# Shaping a minibinder for alkaline phosphatase

How can a small protein grip a surface of β-strands and loops? It must offer partners to exposed backbone groups, which otherwise hydrogen-bond with water, while fitting its side chains among the target's. The target here is an alkaline phosphatase sequence from the PVC group of bacteria, possibly a single domain, and the binder has 69 residues.

Target sequence: MVDNKLADNNFYLVCGDRHWQYHAEHPSGVQEFSTGALVDANSRPGRKAGDPLGTDPDGLIKQHYLQDPPSGGFLHVAVVPPTKHRSAIIAFMHRNEHGKLLNLQTNQGK

Starting binder: GILEIRLTAATPFTEEERRRLREALRDYPNVELIEHGNVIEFRVPENEPLDFHVAFRDRPEVILSVTPQ

Folding the sequences together gives this model.
């Protein structure tokens, strides 16, 4: 999935296949944001990093945010334009289906 | 200059996904939206902020890239 060429391209992965929200960092440094379930009724509890029954049993992925309890929601992405002295800023906001802010991550572009 | 924001998926975006993104742009009249099957690109003037909402269904991986032009 992730390789060195992808990690060098200043990009982010967005996952719409999981029933809970998270922000994870792969060993390569590539960041991934799960948008979670569209509605509360379809949400499911996520597994913590290092769970032997999960997809990362060795705990190699840094889990910066795990939606617990799970809910419906979406990812709100905001881009602040660059200035002469600063790269663009990209904000990733996890919100529940009613728009309440659950998590905020900001990153600087290149 | 232009800031290019690109969403790339393995398969073409659905009409519902495209509609949601076009609706987000109603408040950003100077942003150009270019749709090309599995790629959606926002071309943002350098002095204009942009935000948008994403909620994908059955898509394990969408690549979001941000590139100054």
């Amino acid at each position: 999935m992730v390789d060195n060429k992808l990690a060098d391209n200043n990009f982010y992965l967005v996952c719409g296949d999981r029933h809970w929200q998270y922000h994870a960092e792969h060993p390569s440094g590539v960041q991934e944001f799960s948008t979670g379930a569209l509605v509360d009724a379809n949400s499911r509890p996520g597994r913590k990093a290092g769970d032997p029954l999960g997809t990362d049993p060795d705990g190699l992925i840094k889990q910066h945010y795990l939606q617990d309890p799970p809910s419906g929601g979406f990812l709100h992405v905001a881009v602040v334009p660059p200035t002469k002295h600063r790269s663009a800023i990209i904000a990733f906001m996890h919100r529940n289906e009613h728009g309440k802010l659950l998590n905020l991550q900001t990153n600087q572009g290149k | 200059g232009i800031l290019e924001i690109r969403l790339t998926a393995a398969t073409p975006f659905t009409e519902e996904e495209r509609r949601r993104l076009r609706e987000a742009l109603r408040d950003y009249p100077n942003v150009e939206l270019i749709e090309h099957g599995n790629v959606i690109e926002f071309r943002v003037p350098e002095n204009e902020p942009l935000d948008f909402h994403v909620a994908f269904r059955d898509r394990p991986e969408v690549i979001l890239s941000v590139t100054p032009q």

All structures and binding effects described here are computed predictions, not laboratory measurements.

Initially, the binder's strand 4 pairs with the target strand spanning Leu75 to Val79, and its strand 5 runs beside target Asn10 to Val14. The connecting loop meets target Gly16 and Asp17. Each mutant is made from, and compared with, the incumbent: the best design so far. Substitutions are always in the binder.

## Mutant 1

Phe52 shares a backbone hydrogen bond with target Val77 and rests against it, while Glu61 touches target Leu13. What do arginine in place of Phe52 and aspartate in place of Glu61 do to the interaction?

Result: They are predicted to loosen it greatly. The binder cannot be placed reliably. A charge beside nonpolar Val77 may be costly, but the two substitutions cannot be separated.

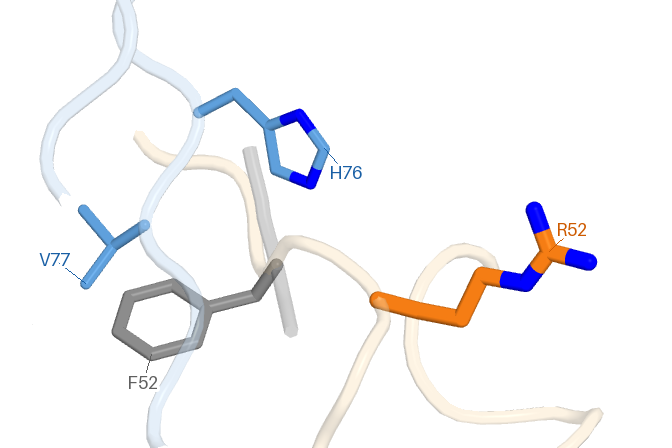
Arginine (orange) in place of Phe52 (gray), overlaid on the incumbent's pose near target His76 and Val77 (blue). These views use one predicted model apiece and draw its polar contacts as dashes; the description keeps to bonds found in a majority of the models.

## Mutant 2

Phe52 covers target Val77, and Val62 pairs its backbone with target Val14. Would valine in place of Phe52, with arginine in place of Val62, be a gain or a loss?

Result: A large predicted loss. No dependable arrangement emerges. Both pairing strands lose hydrophobic character, and either could be responsible.

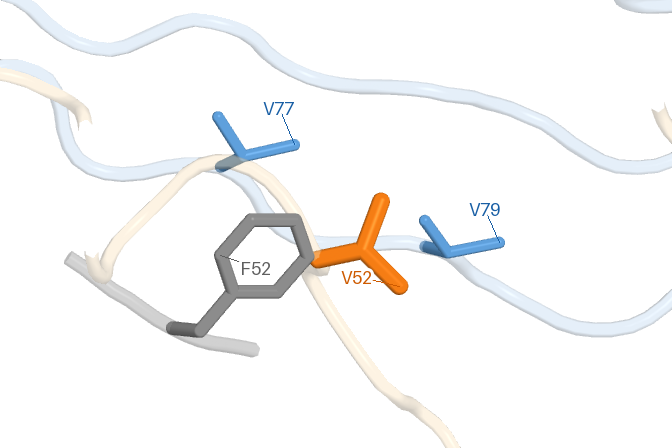
Valine in place of Phe52, overlaid on the incumbent's pose near target Val77 and Val79.

## Mutant 3

Leu64, in strand 5, bonds to the backbone of target Tyr12 and touches Val77. How does a mutant with methionine in place of Leu64 bind?

Result: More weakly than the incumbent, by prediction. Methionine keeps those contacts and adds packing against target Tyr12 and Phe92, so the contacts do not explain the decline.

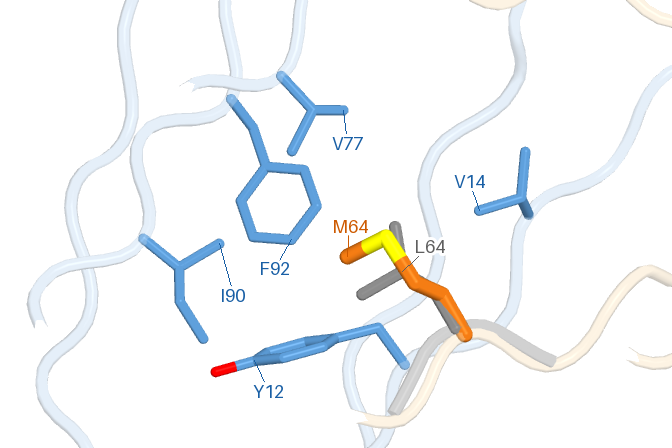
Methionine in place of Leu64, near target Tyr12, Val77 and Phe92.

## Mutant 4

Two loop glutamates change: Glu48 grazes target Pro81, and Glu61 leans on target Leu13. What do lysine in place of Glu48 and phenylalanine in place of Glu61 do to the interaction?

Result: They loosen the modelled interaction. Lysine stays peripheral, the ring only brushes target Leu13, Val14 and Cys15, and binder Pro60 leaves target Asp17. The connecting loop may sit less snugly.

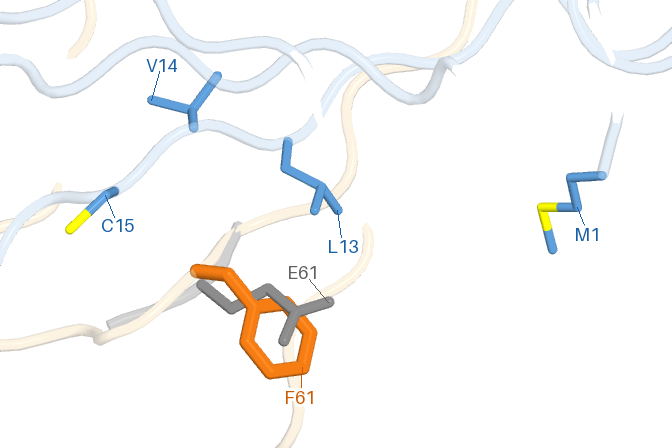
Phenylalanine in place of Glu61, near target Leu13, Val14 and Cys15.

## Mutant 5

Leu50, in strand 4, makes a backbone hydrogen bond with target Val79. Would aspartate in place of Leu50 be a gain or a loss?

Result: Neither; predicted binding is about the same, and the incumbent stays. The binder shifts, leaving Asp50 skimming target Pro81. Phe52 now bonds to the Val79 backbone, which may compensate.

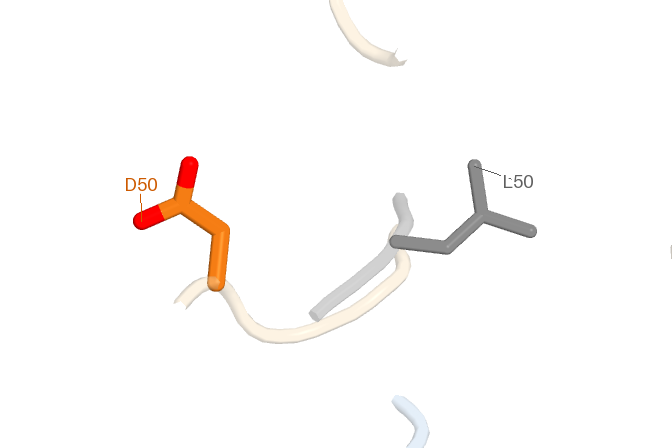
Aspartate in place of Leu50, with the earlier binder overlaid on the new pose.

## Mutant 6

Phe52 and Glu61 contact target Val77 and Leu13, respectively. With leucine in place of Phe52 and phenylalanine in place of Glu61, how does binding compare?

Result: It is predicted to be far weaker, with no trustworthy placement. Mutant 4 also carries Phe61 and suffers less, hinting that Leu52 contributes.

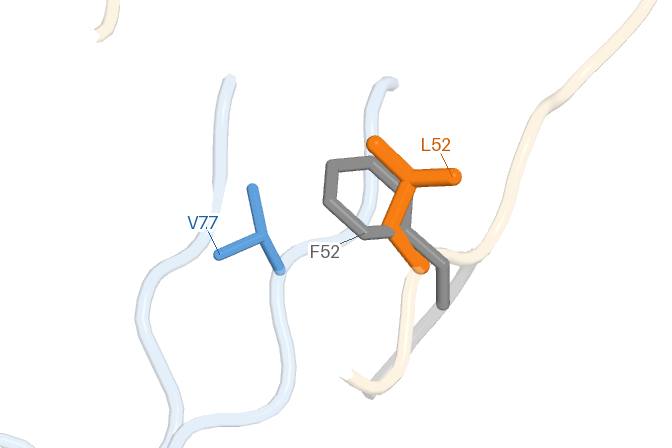
Leucine in place of Phe52, near target Val77.

## Mutant 7

Phe56, in the connecting loop, lies against target Val14. What does leucine in place of Phe56 do to the interaction?

Result: It is expected to loosen it. Leucine touches target Val14 and Gly16, but binder Val54 trades its packing against target Leu75 for Thr35. A broad ring may support the neighbouring residues better.

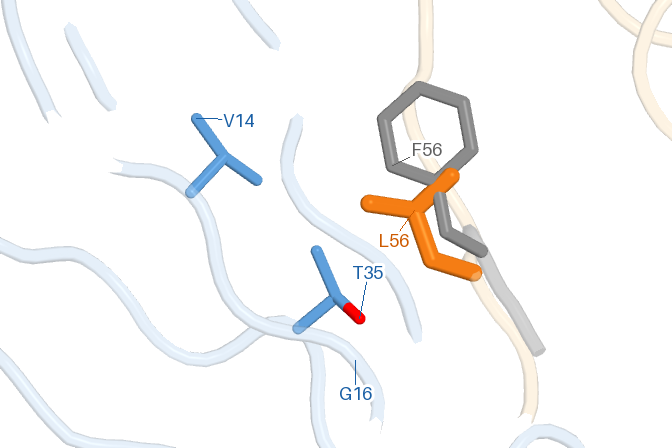
Leucine in place of Phe56, near target Val14, Gly16 and Thr35.

## Mutant 8

Val66, in strand 5, has a backbone hydrogen bond to target Asn10 and nestles against Ile90. Is serine in place of Val66 a gain or a loss?

Result: A large computed loss, leaving the binder's position uncertain. Small, polar serine probably covers Ile90 poorly, and it favors strand geometry less than valine does.

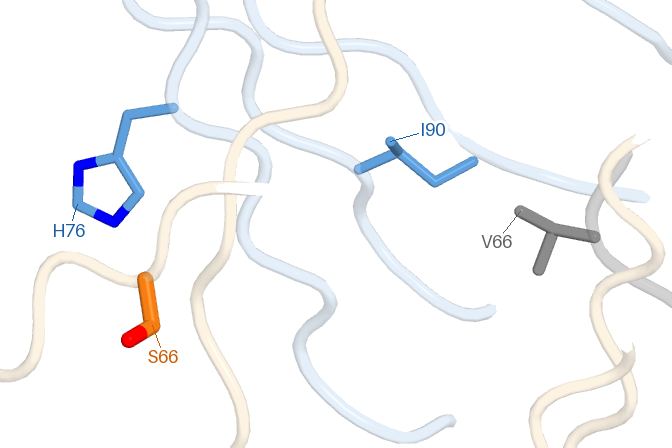
Serine in place of Val66, overlaid on the incumbent's pose near target His76 and Ile90.

## Mutant 9

Arg59 makes backbone bonds with target Gly16 and Asp17, while Leu64 meets target Tyr12 and Val77. How does the binder fare with lysine in place of Arg59 and phenylalanine in place of Leu64?

Result: Its predicted binding is weaker, and its placement doubtful. The ring may crowd position 64, though lysine could also matter.

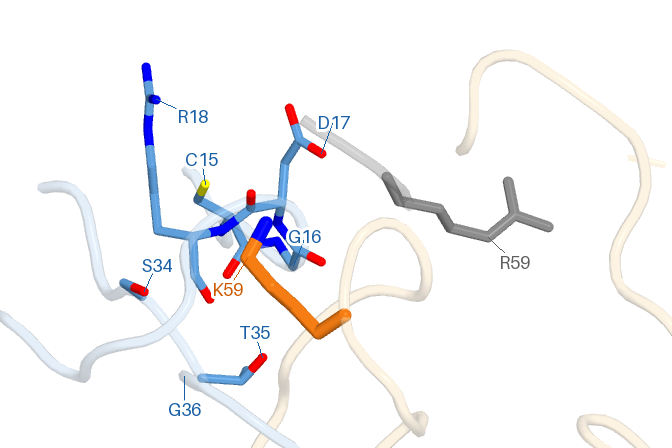
Lysine in place of Arg59, overlaid on the incumbent's pose near target Gly16 and Asp17.

## Mutant 10

Asp51, in strand 4, hydrogen-bonds to target His76 and touches both it and Ala78. What does glutamate in place of Asp51 do to the interaction?

Result: It tightens the predicted interaction, and this mutant becomes the incumbent. Glutamate keeps the same partners, while binder Phe56 gains a backbone hydrogen bond to target Thr35. The extra methylene may let the carboxylate reach His76 with less strain.

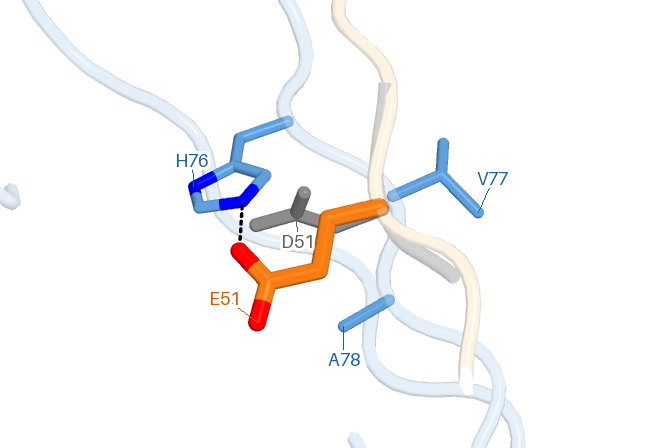
Glutamate in place of Asp51, near target His76 and Ala78.

## Mutant 11

Glu51 now holds the contacts with target His76 and Ala78. Would arginine in place of Glu51 be a gain or a loss?

Result: A large predicted loss, without a credible bound arrangement. Both acids can accept a hydrogen bond from histidine, whereas bulky, positive arginine is a donor and probably a poor partner here.

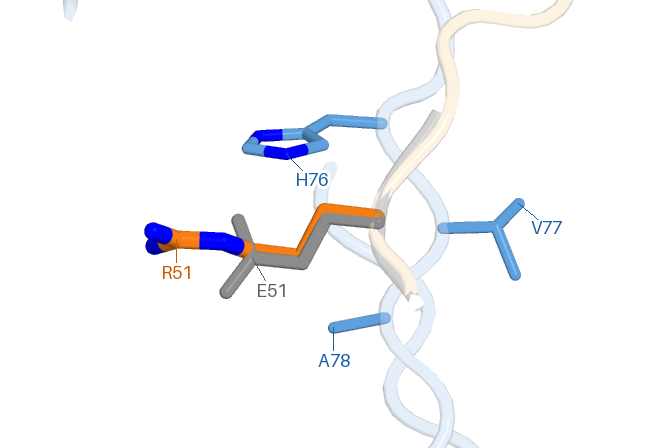
Arginine in place of Glu51, near target His76 and Ala78.

## Mutant 12

Leu64 meets target Tyr12 and Val77, while Pro68 has no lasting target contact. How does binding compare with glutamine in place of Leu64 and alanine in place of Pro68?

Result: It is computed to be far weaker, and the complex is poorly defined. An amide among hydrophobic side chains is a plausible cause, although removing proline could also alter the strand.

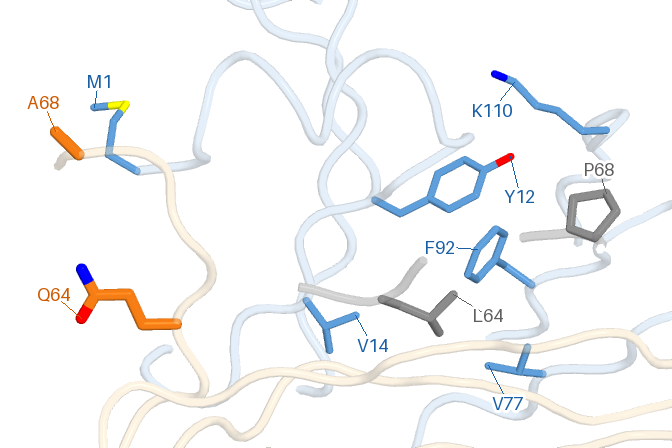
Glutamine in place of Leu64 and alanine in place of Pro68, overlaid on the incumbent's pose with target Tyr12, Val77 and Phe92.

## Mutant 13

In strand 4, His53 touches target Phe74 and His76, while Val54 contacts target Leu75 and bonds to its backbone. What do aspartate in place of His53 and isoleucine in place of Val54 do to the interaction?

Result: They are predicted to tighten it, and both join Glu51 in the new incumbent. Asp53 keeps only Phe74. Ile54 retains the Leu75 contacts and also reaches target Val14, Thr35 and Val77, although the bond from Phe56 to Thr35 disappears. Better filling between the target strands may explain the gain, but neither substitution is tested alone.

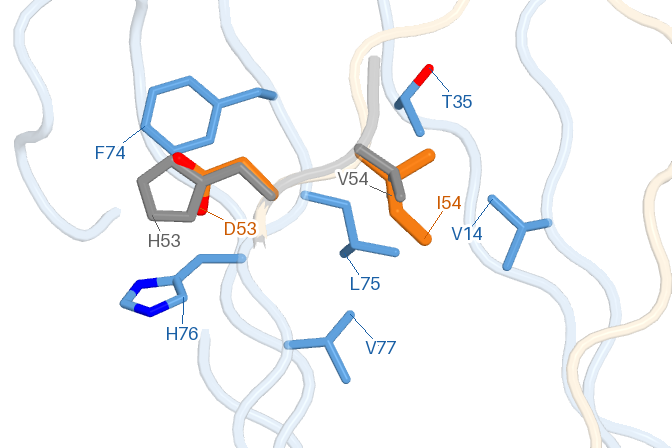
Isoleucine in place of Val54 and aspartate in place of His53, near target Val14, Thr35, Phe74, Leu75 and Val77.

## Mutant 14

Ile54 sits among target Val14, Thr35, Leu75 and Val77. Is glutamate in place of Ile54 a gain or a loss?

Result: A large modelled loss, with no reliable docking. This mostly nonpolar hollow probably cannot repay the cost of stripping water from a carboxylate.

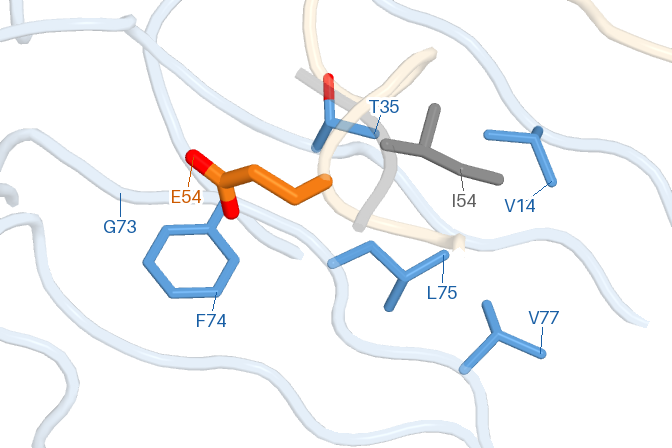
Glutamate in place of Ile54, overlaid on the incumbent's pose near target Val14, Leu75 and Val77.

## Mutant 15

Phe56 contacts target Val14, and Ile63 contacts target Phe11. How does the binder fare with aspartate in place of Phe56 and valine in place of Ile63?

Result: It is expected to bind far more weakly. Val63 still meets Phe11, but Asp56 leaves Val14 for target Gly16 and lies near target Asp17. Binder Ile54 also loses packing. Charge repulsion and the missing ring are likely contributors, though valine may play a part.

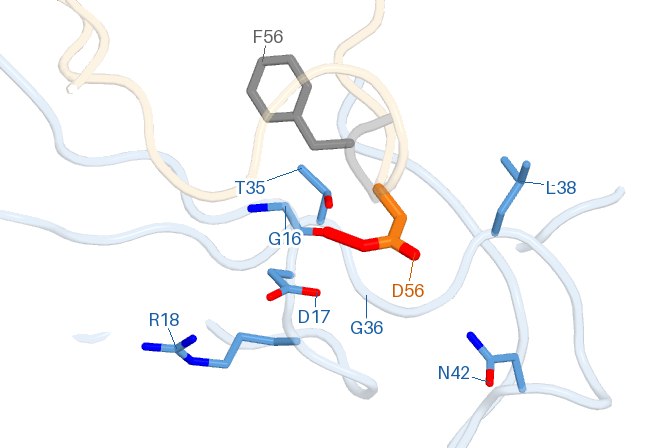
Aspartate in place of Phe56, near target Gly16, Asp17 and Thr35.

## Mutant 16

Phe52 lies against target Val77 and pairs with its backbone. What does tyrosine in place of Phe52 do to the interaction?

Result: It greatly loosens the predicted interaction. Tyrosine keeps both contacts and a few appear elsewhere, but binder Ile54 loses its packing with target Val14, Thr35 and Leu75. Accommodating the hydroxyl may unseat that part of the strand.

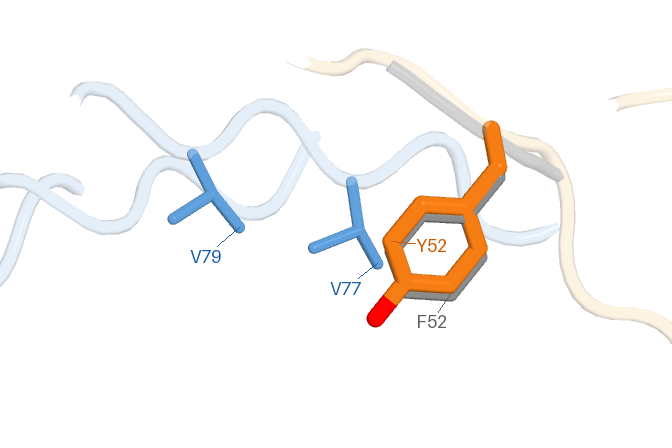
Tyrosine in place of Phe52, near target Val77 and Val79.

## Mutant 17

Phe56 rests on target Val14. Would tryptophan in place of Phe56 be a gain or a loss?

Result: Neither; computed binding is about level, so phenylalanine stays. Tryptophan preserves the Val14 contact. Set beside leucine and aspartate, this suggests a preference for an aromatic ring.

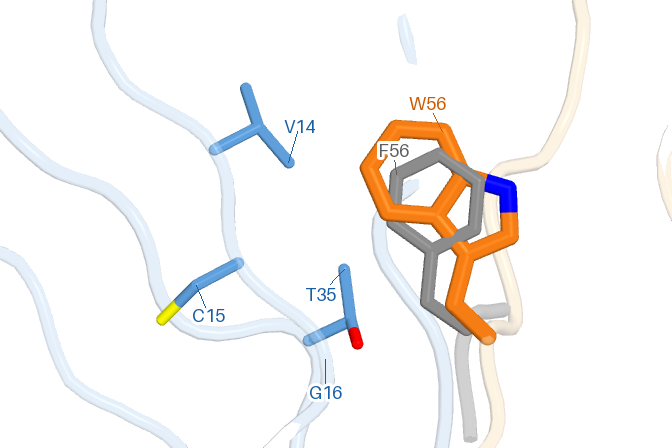
Tryptophan in place of Phe56, near target Val14, Gly16 and Thr35.

## Mutant 18

Phe52 covers target Val77, and Asp58 bonds to the backbone of target Gly16. With leucine in place of Phe52 and glycine in place of Asp58, how does binding compare?

Result: It is predicted to be weaker than the incumbent's. Both backbone bonds survive, but Leu52 no longer presses against Val77, and binder Phe56 loses target Val14. A smaller side chain, a more flexible loop, or both could be responsible.

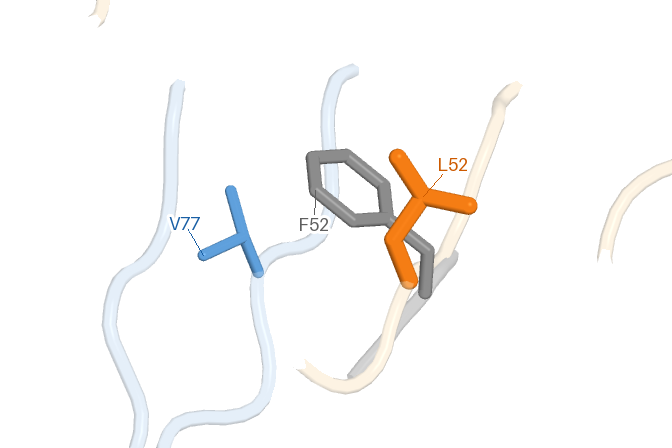
Leucine in place of Phe52, near target Val77.

## What this target wants from a binder

The best design is mutant 13, with glutamate in place of Asp51, aspartate in place of His53 and isoleucine in place of Val54. Its interface is confidently modelled, and its predicted binding is far better than the starting binder's.

Final binder: GILEIRLTAATPFTEEERRRLREALRDYPNVELIEHGNVIEFRVPENEPLEFDIAFRDRPEVILSVTPQ

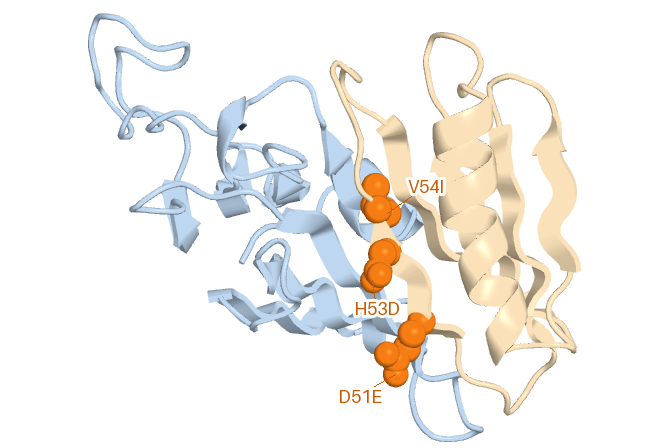
The final complex, with the target pale blue, the binder pale orange and the substituted side chains as orange spheres.

The predictions favor two binder strands that pair with the target's backbone, through positions 50, 52 and 54 and positions 62, 64 and 66. Among side chains, they favor phenylalanine at 52 against target Val77, an aromatic ring at 56 and leucine at 64 against target Val14, and valine at 66 against target Ile90. Isoleucine at 54, introduced together with aspartate at 53, fills the space between target Val14, Leu75 and Val77. Target His76 is best served by an acid at 51, preferably glutamate.

Aspartate at 50 and tryptophan at 56 appear tolerated. The predictions argue against arginine at 51, glutamate at 54, serine at 66 and, less directly, an acid at 56 near target Asp17. Even conservative substitutions need care: tyrosine at 52 and methionine at 64 keep their local contacts, yet both weaken predicted binding.